Sequence edits in a minibinder directed at an acyl-CoA thioesterase

The target was an acyl-CoA thioesterase from unclassified Bacillota, possibly a single domain of it.

Target sequence: MREITGVHRLRVRYNEADSMGVTYYANYLNWFTLGRTELLRDLGLPYAQLERAGLLLPVLEVHCRYLAPTAYDDPIRIETTLANLSRTRMGFRYRVYLETGPERLAAEGSTEHAFVDRHLRPIDVKKHFPAVWQRLSELVGS

Starting binder sequence: MRVRVRELGPDQLELTIRFSWEYIREHGFLTAAQLARILREARGYFPWPVRITVDEERGLVAVRRLPS

This is the structural model for those sequences.
Amino acid sequence: MREITGVHRLRVRYNEADSMGVTYYANYLNWFTLGRTELLRDLGLPYAQLERAGLLLPVLEVHCRYLAPTAYDDPIRIETTLANLSRTRMGFRYRVYLETGPERLAAEGSTEHAFVDRHLRPIDVKKHFPAVWQRLSELVGS
Amino acid sequence: MRVRVRELGPDQLELTIRFSWEYIREHGFLTAAQLARILREARGYFPWPVRITVDEERGLVAVRRLPS
């Protein structure tokens, strides 16, 4: 399948750094969520629209390698890739780069998500949300 | 639920969290408070002393390395 990568940039916020100016490790997980949210928005499938339609995407698995600290006001680039798609699952990969000079990989990881309805029951997205499935399938070439 | 932490080097670690269907059905979406609880229970697996905090207003969880 074709992988699709989105890019989002931010600066490390004051509340995202400790008293020594170093980013809390868990903030990278929040940045993964940001990247995933913005990628889906760029693809015309914003989370808010999916949730209003009754399609929810709970996380089944999170993996994160914390490779370098970041500091307040550091320029950060988040690359989010839609890497896996099936009728029941969607998977994303992430790379977080520190751009204070020669770029440096600060974190990388992945998330795996299930398609569920409002009652948190696993569903077949092609069957229950065919327009969403068609859009995703066309994007990844499946 | 399973949590694994592996030291990769100085100031580098790998975190994996796998959620069971029973957990998802019981708790719905993972909240910041629940993630913080999970990480606090896994605190002994971190290669350094850590503080786990939650900002409930923003829904953020932080793992902060403490000075030794």

All structures and outcomes described here came from computation, and none from measurement.

Mutant 1 carried L15Q. In the starting binder, L15 lay in the second strand, where it formed backbone hydrogen bonds with target C64 and packed against target Y66. Versus this parent sequence (the best design at the time of each comparison), the mutant was predicted to bind worse. No reliable complex was obtained. Glutamine offers the same backbone groups, so its polar side chain probably suited the aromatic neighborhood less well.

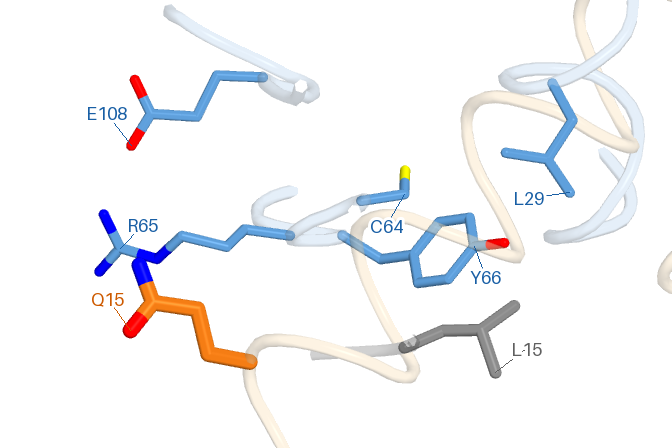
L15Q overlaid on the parent pose near target C64 and Y66, with the old side chain gray, the new one orange and target residues blue. The close-ups each come from a single predicted structure, whose polar contacts are dashed; the description keeps to bonds found in a majority of the models.

Mutant 2 combined L13S and I24V. Binder L13, in the second strand, paired with the backbone of target Y66 and packed on that residue, while I24, in the first helix, rested on target P58. The predictions suggested that these edits may render the binder less potent at binding than the parent sequence. Its placement became uncertain. Both edits removed nonpolar surface, and either could have been responsible.

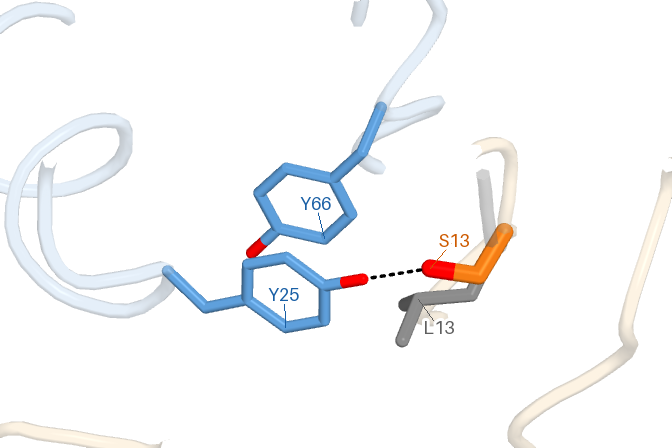
L13S beside target Y25 and Y66.

Mutant 3 carried I17E, at a second-strand residue whose backbone was hydrogen-bonded to target V62. With this edit, the binder was expected to bind less avidly, and the model could not dock it with confidence. A carboxylate next to valine would likely give up water without finding a compensating partner.

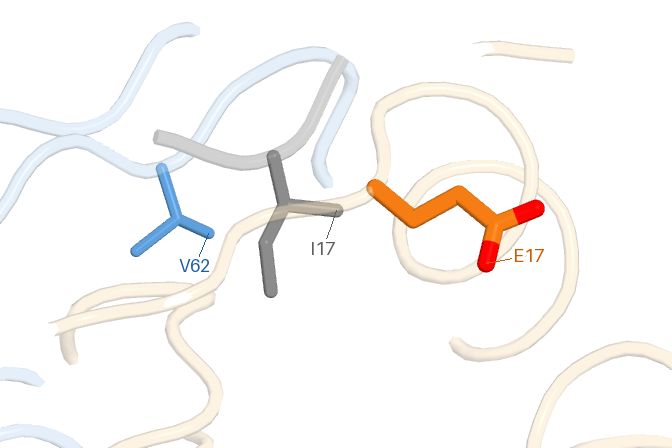
I17E overlaid on the parent pose beside target V62.

Mutant 4 combined F19W and A62S. Binder F19 packed on target V59 and L60 and paired with the latter's backbone; binder A62, in the fourth strand, lay against target Y24. The mutant's affinity was estimated to be lower than that of the parent sequence. No dependable pose emerged. The larger indole may have fitted poorly, or the serine hydroxyl may have disturbed a nonpolar contact.

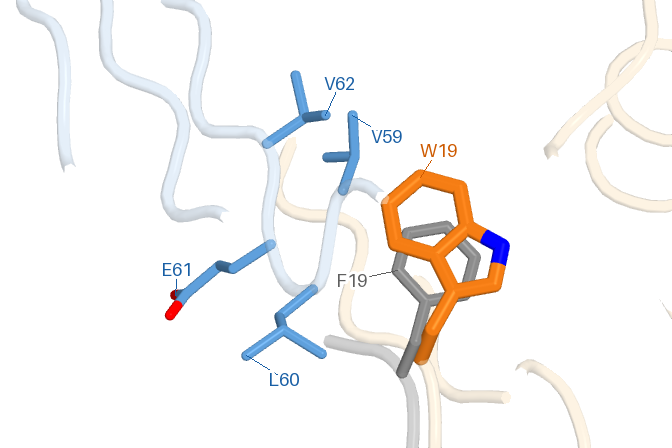
F19W beside target V59, L60, E61 and V62.

Mutant 5 combined I17L and F29M. Binder I17 engaged target V62 through its backbone, and the loop residue F29 packed on target L56 and P58. Modeling suggested that the binder gained substantial affinity, and this mutant became the parent sequence. L17 kept the backbone pairing and added packing on V62, while M29 lay on target L57 and P58; binder L15 lost its packing on target Y66. Leucine's different branching and methionine's flexibility may each have improved the nonpolar fit, but their contributions were not separated.

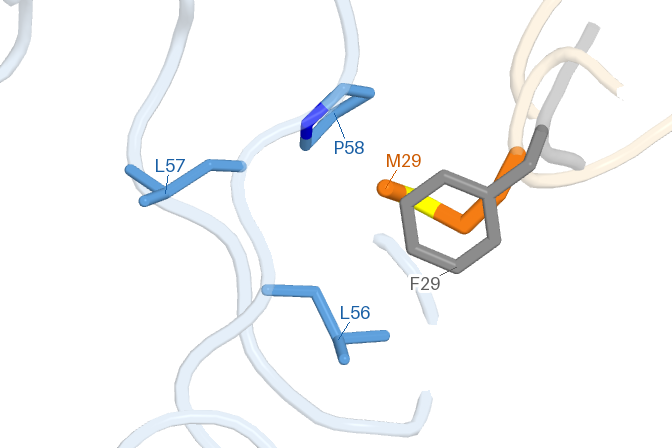
F29M beside target L56, L57 and P58.

Mutant 6 combined L13W with the reversion M29F. Binder L13 had paired with and packed on target Y66, and M29 had touched target L57 and P58. Versus the parent sequence, the mutant was predicted to bind far worse. W13 retained Y66 and also reached target Y25, and F29 returned to L56 and P58. Target H63 switched partners from binder E14 to T16, and binder L30 left target V59. Either aromatic ring may have shifted its neighbors unfavorably.

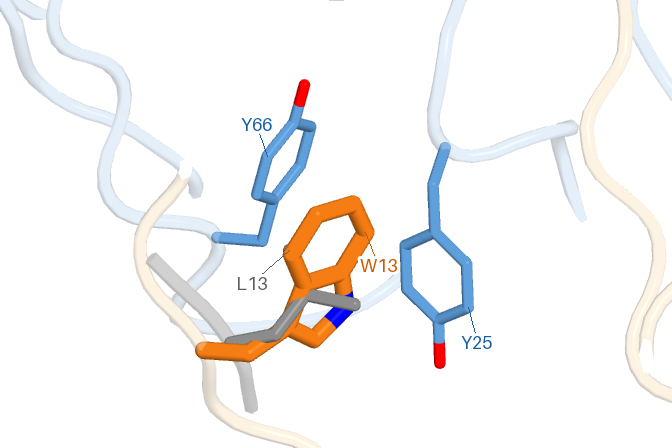
L13W beside target Y25 and Y66.

Mutant 7 combined R18T and R64K. Binder R18, in the second strand, formed a salt bridge with target E61; binder R64, in the fourth, formed one with target D18 and packed on target Y24. According to the model, these edits may render the binder more potent at binding, and both entered the parent sequence. T18 only grazed target L60 and E61, K64 kept the bridge to D18, and binder V61 gained backbone pairing with target N27. The E61 bridge thus appeared dispensable. Threonine's preference for strands may have helped, although neither edit was tested alone.

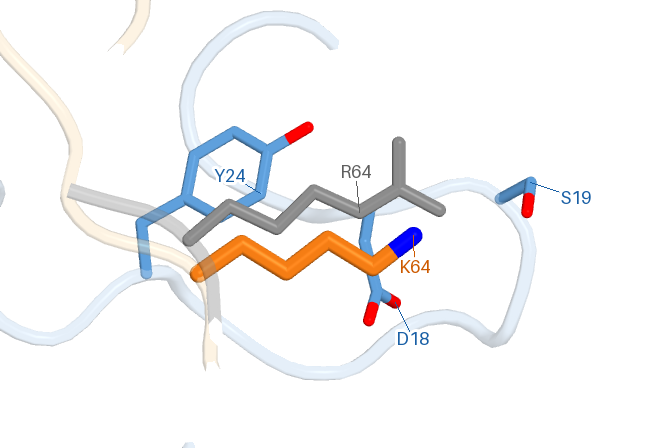
R64K beside target D18, S19 and Y24.

Mutant 8 combined Q12F and V61S. Binder Q12, in the second strand, packed on target L67 and hydrogen-bonded to its backbone, while the backbone of binder V61 bonded to target N27 and N30. With these edits, the binder was expected to bind much less avidly. It could not be placed reliably. Phenylalanine lacks glutamine's hydrogen-bonding amide, and serine supports a strand less well than valine; either might have mattered.

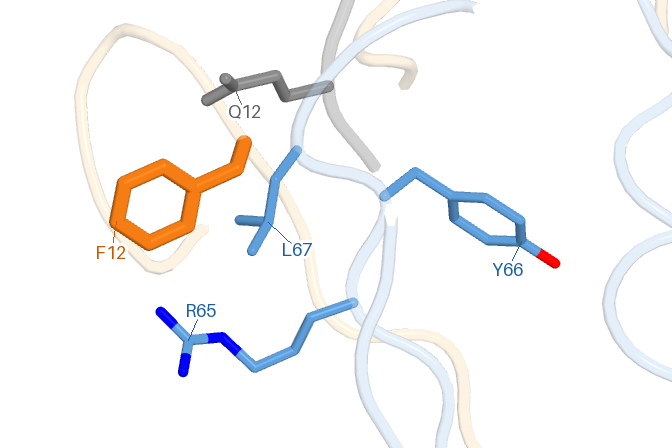
Q12F beside target R65, Y66 and L67.

Mutant 9 combined G28F and A62Y. Binder G28, in a loop, lay at the edge of contact with target L120, and A62 packed on target Y24. The estimated affinity was far below that of the parent sequence, and the binding geometry was unresolved. Large rings replaced two very small residues, so crowding at either site, or loss of glycine's backbone freedom, was plausible.

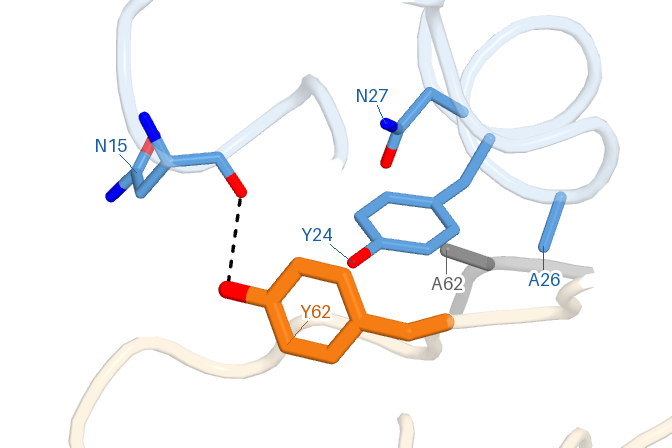
A62Y beside target N15, Y24, A26 and N27.

Mutant 10 combined L15Q and I24V. Binder L15 paired with the backbone of target C64, and I24 packed on target P58. Modeling suggested that the binder lost much of its affinity, and no trustworthy complex resulted. This agreed with the effect of L15Q alone in mutant 1. Because the parent sequence had since changed, the larger drop could not be assigned to I24V.

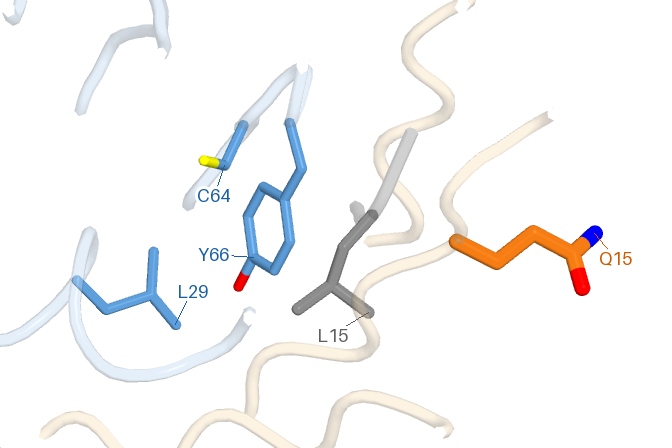
L15Q overlaid on the parent pose near target L29, C64 and Y66.

Mutant 11 combined L15I and A62V, at the binder residues engaging target C64 and Y24, respectively. Versus the parent sequence, it was predicted to bind far worse. Both contacts survived, and I15 added packing on target Y66. However, binder M29 lost a contact with target L56, binder V61 lost its pairing with target N27, and binder R58 approached the like-charged target R13. Branching close to the backbone at either site may have nudged the binder out of position.

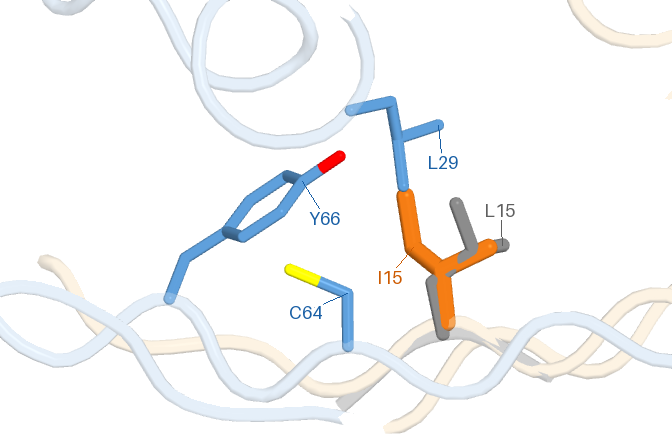
L15I beside target L29, C64 and Y66.

Mutant 12 carried L13G. Binder L13 then packed on target Y25 and Y66 and paired with the Y66 backbone. The calculations indicated that the edit may render the binder far less potent at binding. G13 kept only the backbone pairing. Binder L8 and E14 lost target R65 and H63, respectively, while binder D11 reached target P69 and binder R58 neared target R13. Removing the side chain probably both uncovered the tyrosines and loosened the strand.

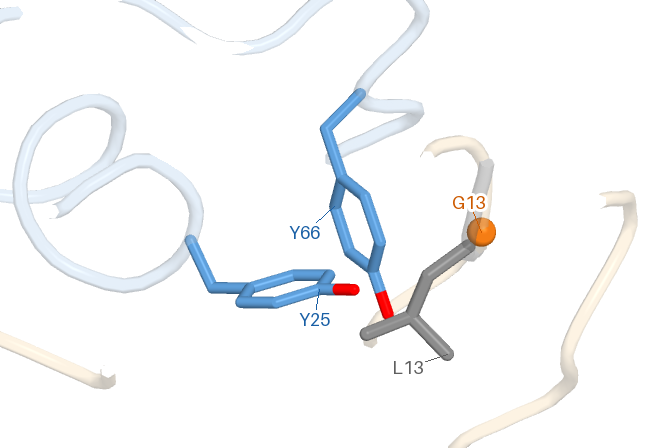
L13G beside target Y25 and Y66.

Mutant 13 combined L15M and L39I. Binder L15 paired with target C64, and L39, in the second helix, scarcely reached target A26. With these edits, the binder was expected to bind much less avidly. M15 kept the pairing, I39 brushed target A26 and L29, and binder T16 met target E61. Binder M29 lost target L56, and binder V61 lost its hydrogen bond to target N30. These modest changes did not clearly explain so large a drop.

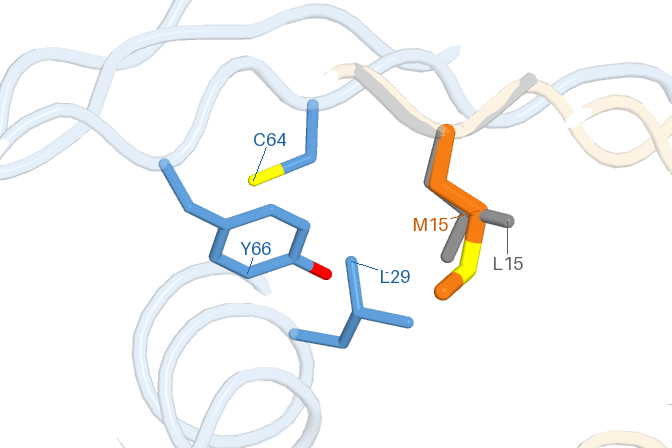
L15M beside target L29, C64 and Y66.

Mutant 14 combined L30A and L60M. Binder L30, in a loop, packed on target V59, and binder L60, in the fourth strand, packed on target N30. The mutant's affinity was estimated to be much lower than that of the parent sequence. The model found no convincing pose. Alanine may have been too short to reach V59, or methionine may have fitted less well against N30.

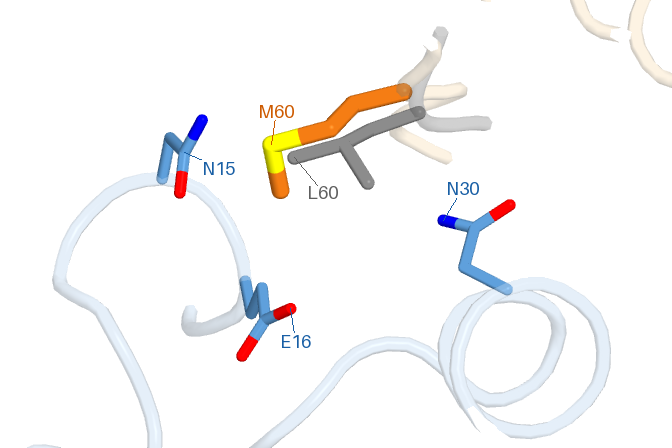
L60M overlaid on the parent pose near target N15, E16 and N30.

Mutant 15 carried A62K, replacing the binder's methyl group against target Y24. Modeling suggested a large loss of affinity. K62 still packed on Y24 and added a hydrogen bond to the backbone of target N15. Binder L15 and T16 gained packing on target Y66 and E61, whereas binder M29 and V61 lost target L56 and N27. The added contacts did not compensate, perhaps because this site had little room for anything larger than alanine.

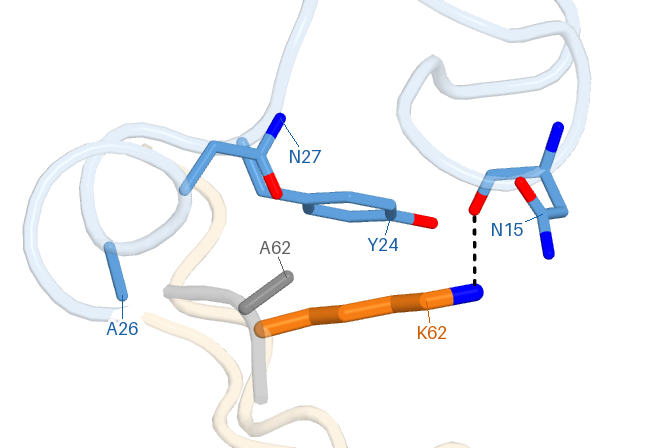
A62K beside target N15, Y24, A26 and N27.

Mutant 16 carried Y45Q, at a second-helix position with no consistent target contact. Versus the parent sequence, it was predicted to bind better, and it became the new parent. Q45 likewise stayed clear of the target, and binder V61 lost its pairing with target N27, suggesting that this bond was not essential. The contacts did not explain the gain; an indirect effect on the binder's helix was possible.

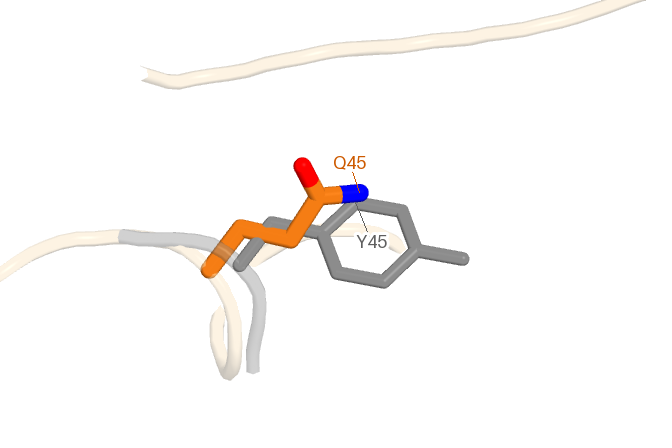
Y45Q, with no target residue near enough to be drawn.

Mutant 17 carried K64A. In the current parent sequence, binder K64 packed on target A17 and Y24. The predictions suggested that this edit may render the binder far less potent at binding. No well-defined complex remained. Alanine lacked both the reach for that packing and the positive charge that had earlier met target D18, so length, charge or both probably mattered.

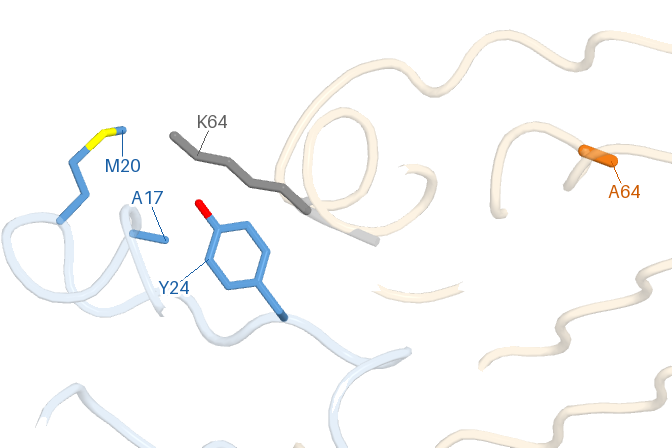
K64A overlaid on the parent pose near target A17, M20 and Y24.

Mutant 18 carried W21R. Binder W21, in the first helix, packed on target L60, A114, V116 and P122. With this edit, the binder was expected to bind less avidly. R21 retained only P122. A flexible, charged side chain was probably a poor substitute for a broad indole on this nonpolar patch.

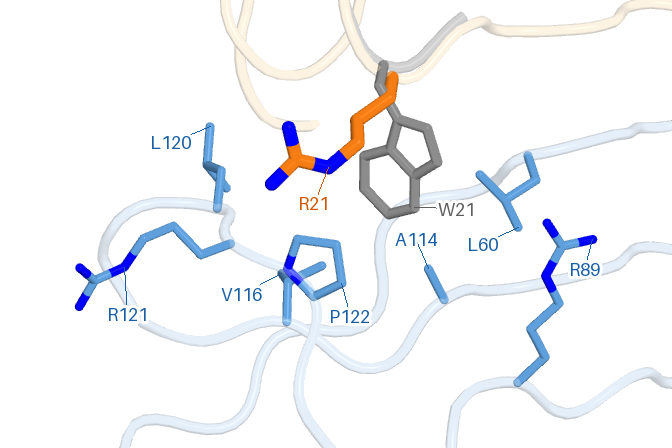
W21R beside target L60, R89, A114, V116 and P122.

Mutant 19 combined L13T and V61I. Binder L13 paired with and packed on target Y66, and the backbone of binder V61 hydrogen-bonded to target N30. The estimated affinity was far lower than that of the parent sequence. T13 kept the pairing without the packing, and I61 lost its bond and made only slight contact with target A26 and N27. Binder D11, M29 and A62 lost target Y25, L56 and Y24, respectively. The weaker contact at position 13 recalled L13G, but V61I may also have contributed.

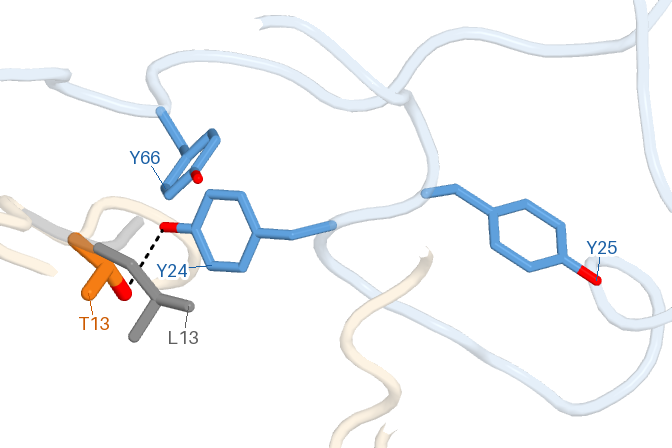
L13T beside target Y24, Y25 and Y66.

The best design overall was mutant 16, which carried I17L, R18T, F29M, Y45Q and R64K. It was predicted to bind far better than the starting binder, with a confidently modeled interface.

Final binder sequence: MRVRVRELGPDQLELTLTFSWEYIREHGMLTAAQLARILREARGQFPWPVRITVDEERGLVAVKRLPS

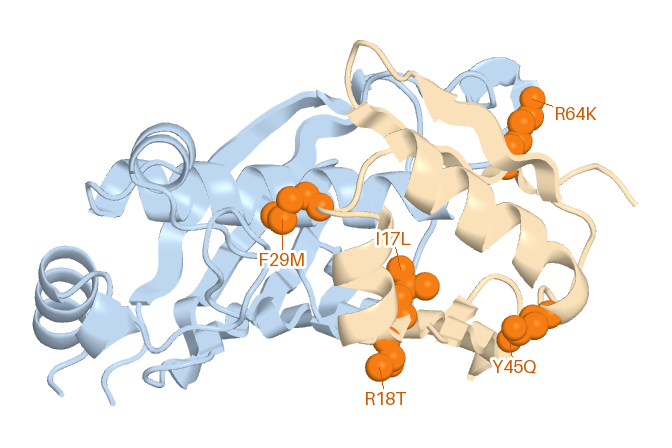
The final complex, with the target pale blue, the binder pale orange and side chains that differ from the start shown as orange spheres.

Overall, the predictions favored a binder strand running alongside the target's, with binder positions 13, 15, 17 and 19 hydrogen-bonded to the backbones of target Y66, C64, V62 and L60. Nonpolar side chains were preferred there: leucine at 13, 15 and 17, and phenylalanine at 19. Glycine at 13, glutamine at 15 and glutamate at 17 were each unfavorable alone. Binder Q12 and E14 added hydrogen bonds to target L67 and H63. Nearby, tryptophan was favored at binder position 21 over the nonpolar patch around target L60 and V116, while binder I24 and M29 covered target P58 and L120.

On the binder's fourth strand, V63 paired with target Y25, and the predictions favored alanine at 62 against target Y24 and a long, basic residue at 64. Threonine at 18 and glutamine at 45 belonged to improved designs without offering substantial contacts. The predictions argued against placing charge on the nonpolar sites, shortening binder residue 13 or 64, or enlarging residue 62, and an added contact did not by itself signal higher predicted affinity.